# Mutating a nanobody against ribosomal protein bS16

The target is small ribosomal subunit protein bS16 from Gammaproteobacteria.

Target sequence: MLNIKLSKIGRKNKISYRIVVASSKSSKNSKFIEKIGFFNPFDKKNQFNININRFIYWKKCGSKISNRVKFIINKFHYLK

Starting nanobody, numbered sequentially along the chain: QVQLQESGGGLVQAGGSLRLSCAASGSSFSTYSFGWYRQAPGKQRELVAVIIYERAAYADSVKGRFTISRDNAKNTVYLQMDSLRPEDTAVYYCNAFKLVDYEDDYWGQGTQVTVSS

This is the structural model for those sequences.
């Protein structure tokens, strides 16, 4: 089973995230198939981006979208 | 629940233009995202363009030549296809989906686009 999820990076008081596709059977946070975006809550100029074509591709492959990714996508795509 | 009907396909010379339309009927047009896919004979269906809210994205093969848009007042999605090439020959399908929901997609029946050299 594949998941689209946040992968933590950066320092503990300047945390950033990659948006990645990974197998749900992998327990390693750094192990993923593809990076498709980022979420940088402290970068107000460039806070969020996602490669829409890759997101749709992996979603149609049956990937589970984590609740945190759903929330961020809804916040930045529907609230503009 | 939404029903989709494509139109605007046809035969066109290479370098020409076509505008495809996808009329949506049923409820809640504004809650869906839309895409155009195409399928050439003997090939798999491929994503051409999507429009999600107000943002568009394109396959590399059509970027700069095709433009997707939507008109919420007319419940219609468009694909403007410029600088057409014989390689663009395919049946073009309109697709309605919700970005983060897992409900099934809706598809039109397709419209043929043929680009002659």

All structures and binding effects here are computed rather than measured, so they may be mistaken.

## Y102D

Problem: The first parent sequence is the starting nanobody. What happens when Y102, in its CDR3 loop, becomes aspartate?

Solution: Y102D is predicted to bind about as tightly as the parent sequence, which stays in place. Neither can be positioned reliably on the target, so no contacts explain why trading a ring for a negative charge matters so little.

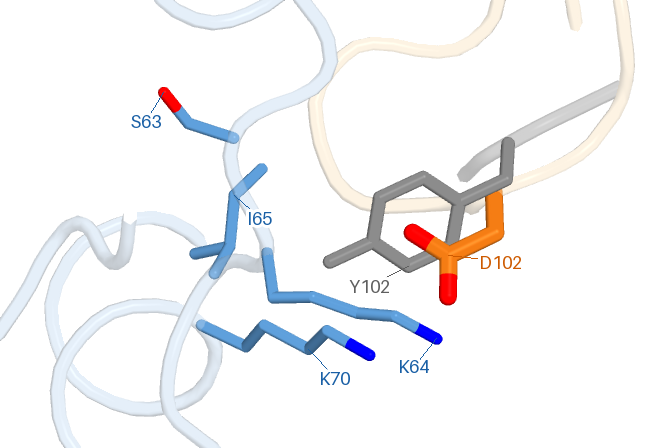
Y102D near target S63, K64, I65 and K70, with the old side chain gray, the new one orange and target residues blue. Only one of the repeated predictions is pictured each time, with dashes for its possible hydrogen bonds; the discussion ignores those that don't recur across predictions.

## I52V+V100R

Problem: This candidate shortens binder I52 in CDR2 and puts arginine at position 100 in CDR3. How does it compare?

Solution: I52V+V100R underperforms in silico and is dropped. Its placement is as uncertain as the parent's. Arginine may be unwelcome near a lysine-rich target, but the two mutations cannot be judged separately.

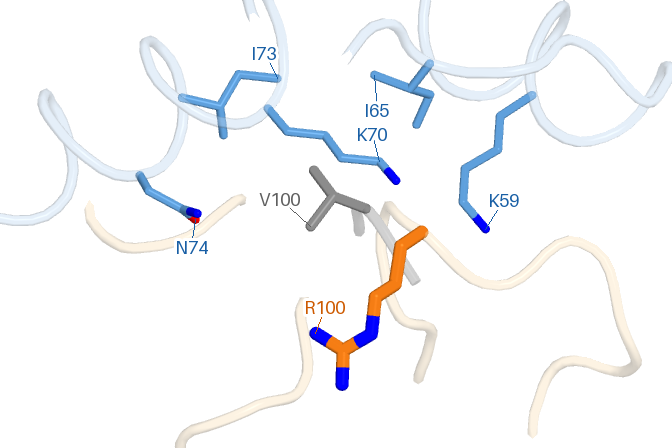
V100R near target K59, I65, K70, I73 and N74.

## R55W

Problem: What does tryptophan do in place of the binder's R55 in CDR2?

Solution: R55W is expected to be a weaker binder and is not kept. A flexible, charged side chain gives way to a bulky ring, but without a dependable pose for either sequence, the cause is unclear.

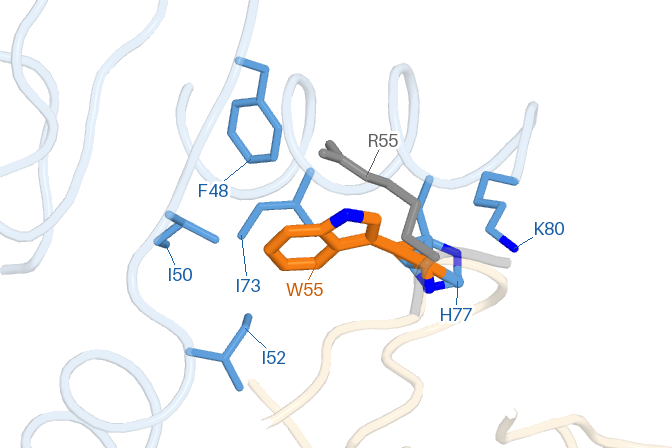
R55W, with the old binder laid onto the new pose, near target F48, I50, I52, I73, H77 and K80.

## D105N

Problem: Asparagine has nearly the shape of aspartate but no charge. Can it stand in for binder D105 in CDR3?

Solution: D105N is predicted to bind more weakly, so aspartate stays. Neither model settles on a trustworthy pose, though losing a negative charge plausibly reduces attraction to this basic target.

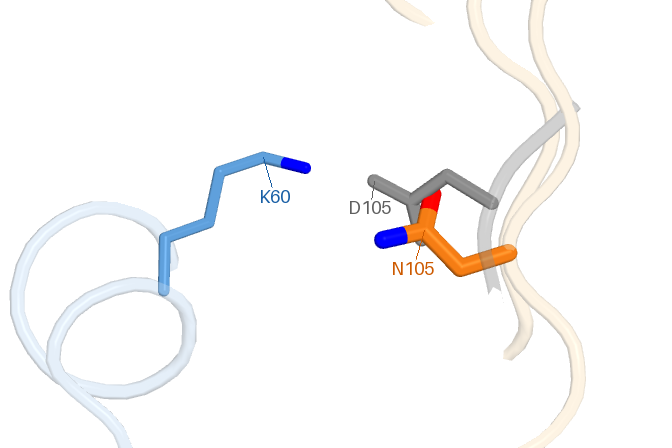
D105N near target K60.

## V100F

Problem: What follows from enlarging the binder's V100 in CDR3 to phenylalanine?

Solution: V100F outperforms in silico and becomes the parent sequence. A credible pose now emerges, with F100 resting against target K70, I73 and N74. The larger hydrophobic side chain probably reaches a helical surface that valine cannot cover, anchoring the loop.

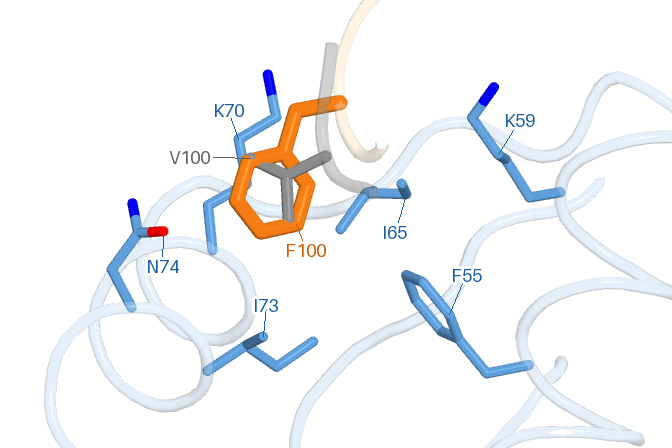
V100F near target F55, K59, I65, K70, I73 and N74.

## L99F+Y102F

Problem: How does the binder respond to two more phenylalanines in CDR3, at positions 99 and 102?

Solution: L99F+Y102F is expected to be a much weaker binder and is discarded. In the parent sequence, L99 lies against target F55, while Y102 touches target S63 and K64 and hydrogen-bonds to the backbone of S63 and I65. The candidate loses its reliable pose. Crowding at 99, the missing hydroxyl at 102, or both could be responsible.

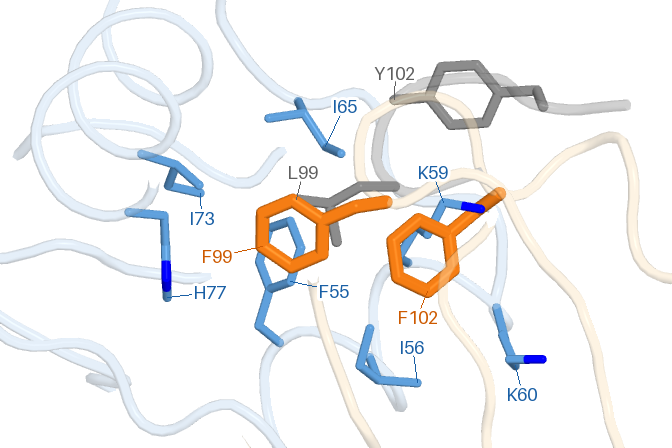
L99F+Y102F, laid onto the parent's pose, near target F55, I56, K59, K60, I65, I73 and H77.

## E54K+A57S

Problem: In the binder's CDR2, one mutation reverses a charge and another adds a hydroxyl. What is their joint effect?

Solution: E54K+A57S is predicted to bind more tightly, and both mutations are carried forward. Binder A57 touched target I52, whereas S57 hydrogen-bonds to target N53. Position 54 has no consistent contact before or after.

The interface also shifts elsewhere. Binder Y37 gains a hydrogen bond to target K60, V50 meets target I56, and F100 reaches target F55. Binder I52 leaves target I56, and binder Y53 loses a hydrogen bond to target N74. Serine's new bond is an appealing explanation, but neither mutation is tested alone.

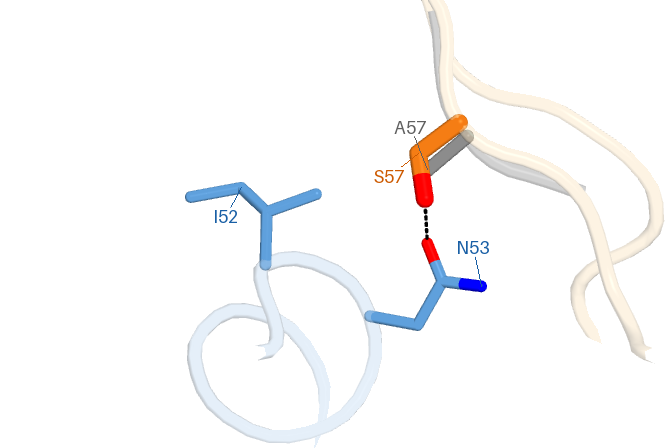
A57S near target I52 and N53.

## F100L

Problem: Leucine is hydrophobic like phenylalanine, but smaller and not flat. What does it do at CDR3 position 100?

Solution: F100L is expected to be a stronger binder and takes over as the parent sequence. L100 keeps the ring's contacts with target F55, K70 and I73, giving up N74. Next door, binder L99 gains contact with target I52 and I56. Binder Y102 picks up packing against target K64 but loses target K59 and its bond to the S63 backbone.

Leucine may offer more reach than valine while letting the loop settle better than phenylalanine does.

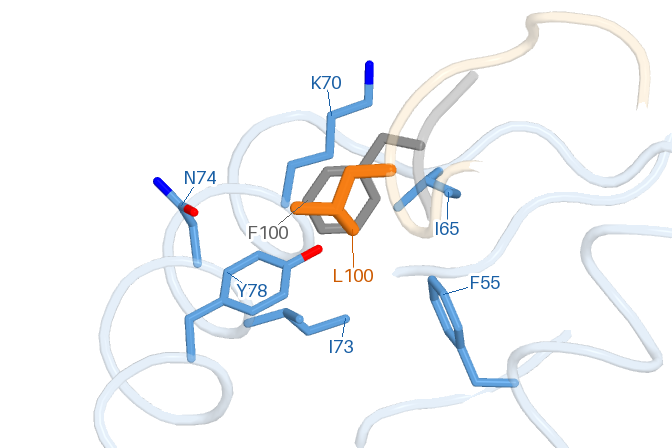
F100L near target F55, I65, K70, I73, N74 and Y78.

## L99I

Problem: Does it matter if the binder's L99 in CDR3 becomes its isomer, isoleucine?

Solution: L99I underperforms in silico, so leucine remains. L99 touches target I52, F55 and I56, but isoleucine retains only the last two. Binder Y102 also stops packing against target I65. Branching closer to the backbone probably fits this hydrophobic patch less well and nudges the loop.

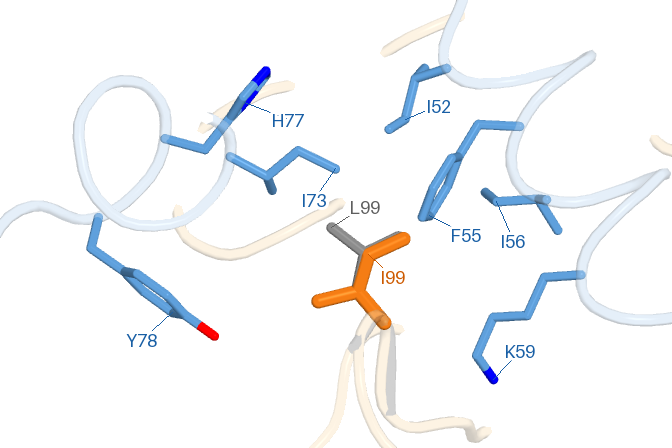
L99I near target I52, F55, I56, K59, I73, H77 and Y78.

## Y53R

Problem: What changes when arginine replaces the binder's Y53 in CDR2?

Solution: Y53R performs about the same in silico, and the parent sequence is retained. Both side chains lie against target Y78, and arginine adds a hydrogen bond to its backbone. The extra bond may merely offset the cost of taking a charged group away from water.

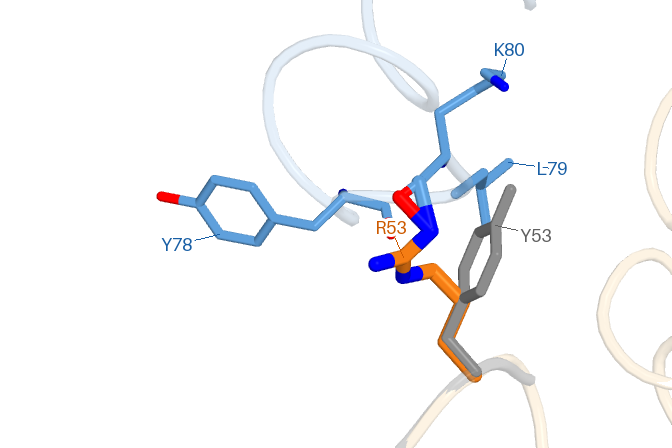
Y53R near target Y78, L79 and K80.

## Y102F

Problem: What happens when the only mutation is removal of the hydroxyl from binder Y102 in CDR3?

Solution: Y102F is predicted to bind more weakly and is set aside. Tyrosine contacts target K64 and I65 and hydrogen-bonds to the I65 backbone. Phenylalanine cannot make that bond and sits against target S63 and K64 instead.

The hydroxyl likely fastens the ring to this target loop. The neutral result for Y102D need not conflict with this, since that parent had no settled pose.

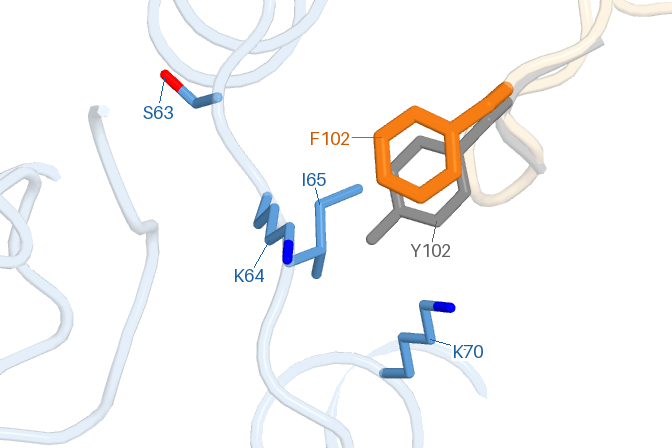
Y102F near target S63, K64, I65 and K70.

## V50A+S57G

Problem: This candidate trims two side chains in the binder's CDR2. How does it fare?

Solution: V50A+S57G is expected to be a weaker binder, and neither mutation is kept. Binder V50 sat against target I56, and S57 hydrogen-bonded to target N53. Now A50 only grazes target I52, N53 and I56, and G57 only grazes the first two.

Binder L47 gains contact with target I56, but L99 loses target I52 and I56. Binder Y102 trades target K64 for K59 and a bond to the S63 backbone. The smaller residues probably loosen the fit, though their separate shares are unknown.

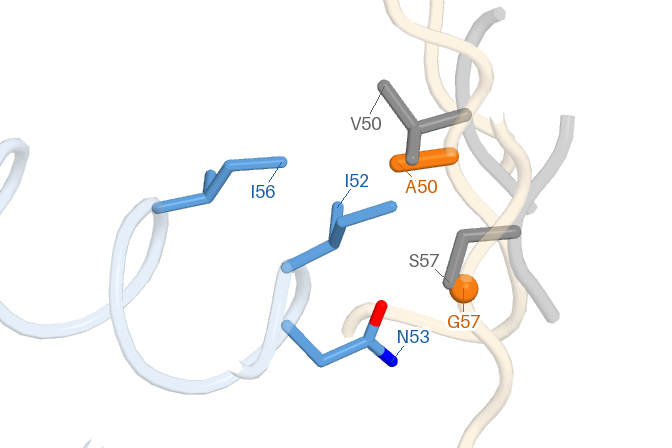
V50A+S57G near target I52, N53 and I56.

## S30R

Problem: What does a long, positive side chain do in place of binder S30 in CDR1?

Solution: Predicted binding is essentially unchanged with S30R, which is not adopted. Neither residue makes lasting contact with the target, which likely explains the indifference. Binder Y53 loses its contact with target Y78 at no evident cost.

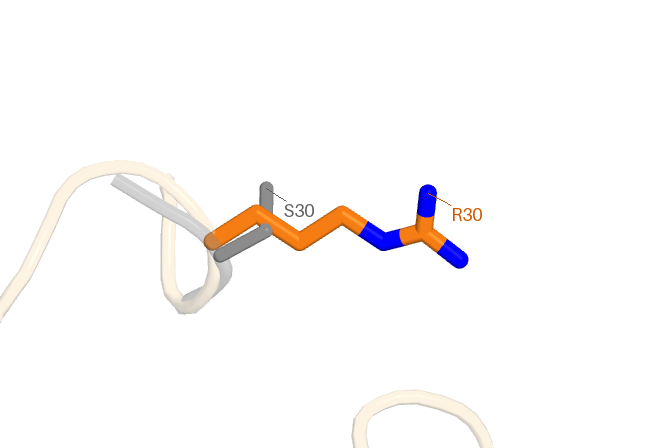
S30R, with no target residue close enough to be drawn.

## D101T

Problem: How does exchanging the binder's D101 in CDR3 for uncharged threonine affect the design?

Solution: D101T is expected to bind about as well, so the parent sequence stands. Both residues hydrogen-bond to target K59 through their own backbone. That bond does not need a particular side chain, which probably makes the swap harmless.

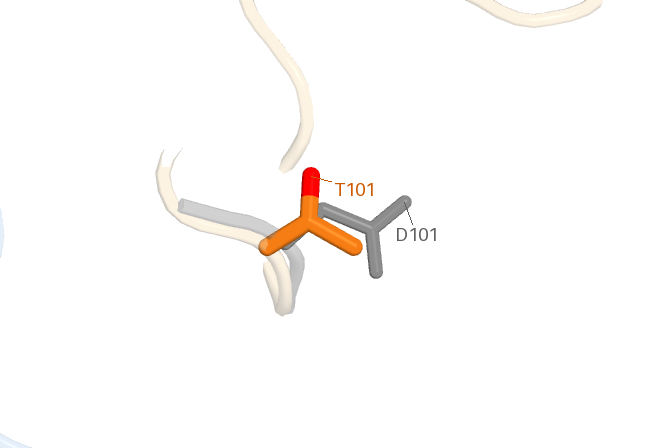
D101T, with no target residue close enough to be drawn.

## L100Q

Problem: Glutamine is close to leucine in size but ends in an amide. How does it do at CDR3 position 100?

Solution: L100Q underperforms by a wide margin in silico and is rejected. Leucine nestles against target F55, K70 and I73, whereas the candidate has no convincing pose. An amide likely gives up its bonds to water without finding replacements on this mostly nonpolar patch.

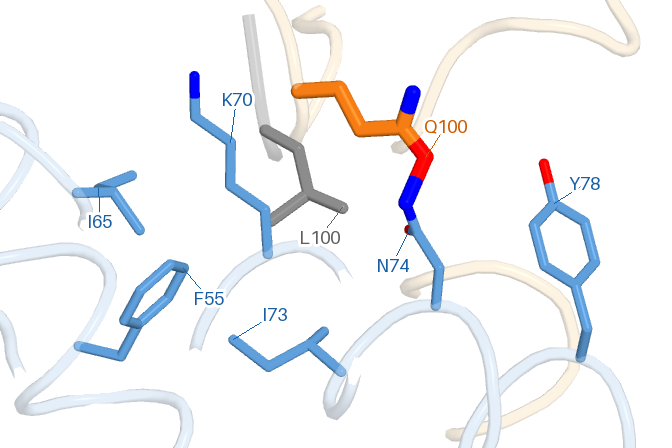
L100Q near target F55, I65, K70, I73, N74 and Y78.

## R55D+L100E

Problem: The target is rich in lysine. What comes of placing acidic residues at binder positions 55 in CDR2 and 100 in CDR3?

Solution: R55D+L100E is predicted to bind far more weakly and is not carried forward. In the parent sequence, R55 both leans on and hydrogen-bonds to target H77, while L100 covers target F55, K70 and I73. The candidate can no longer be placed with confidence. Either mutation could contribute, and opposite charge evidently does not make up for what is removed.

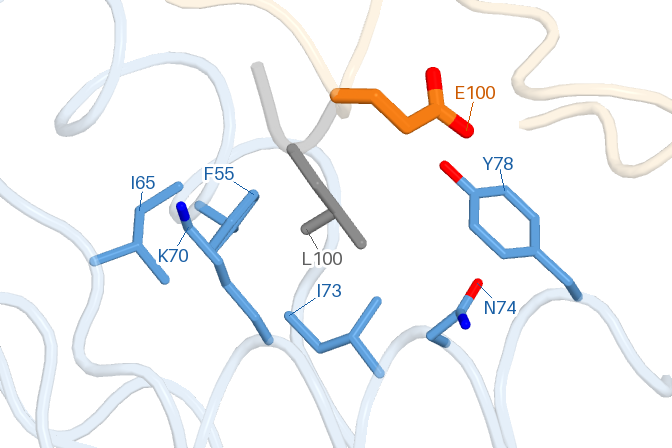
L100E, laid onto the parent's pose, near target F55, I65, K70, I73, N74 and Y78.

## L100K

Problem: Lysine has a long hydrocarbon stem and a charged tip. Can it take the place of binder L100 in CDR3?

Solution: L100K is expected to be a much weaker binder, so leucine stays. No dependable pose remains to replace leucine's packing against target F55, K70 and I73. The charge is probably costly to bury and may also repel target K70.

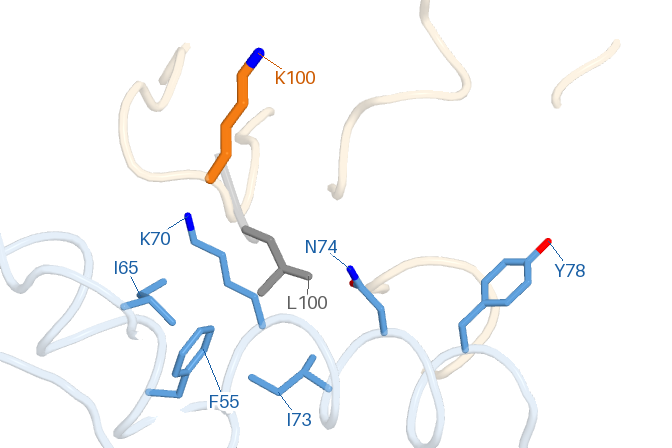
L100K near target F55, I65, K70, I73, N74 and Y78.

## The resulting design

The best design is E54K+A57S+V100L, reaching leucine by way of phenylalanine. It is predicted to bind far more tightly than the starting nanobody, although confidence in its modelled interface is only moderate.

Final sequence: QVQLQESGGGLVQAGGSLRLSCAASGSSFSTYSFGWYRQAPGKQRELVAVIIYKRASYADSVKGRFTISRDNAKNTVYLQMDSLRPEDTAVYYCNAFKLLDYEDDYWGQGTQVTVSS

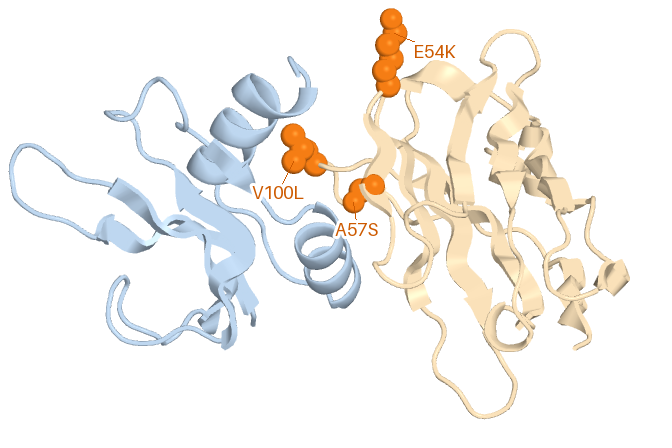
The final complex, with the target pale blue, the binder pale orange and side chains that differ from the start as orange spheres.

## What the predictions favor against bS16

The predictions favor a hydrophobic core built from two CDR3 leucines. Binder L99 covers target I52, F55 and I56, and L100 covers target F55, K70 and I73. Binder V50 and F97 add packing against target I56.

Around that core, the models favor specific polar partners. Binder Y102 bonds to the target I65 backbone, S57 to target N53, and R55 to target H77, though serine's benefit is seen only alongside E54K. Binder D105 forms a salt bridge with target K60, which fits the weaker predicted binding of D105N. The backbones of binder K98 and D101 hold target K59. Binder positions 30, 53 and 101 each tolerate the substitution tried.

The predictions argue against polar or charged residues at binder position 100, isoleucine at 99, and shrinking 50 and 57 together. They also discourage giving up the hydroxyl at 102, the arginine at 55 or the negative charge at 105.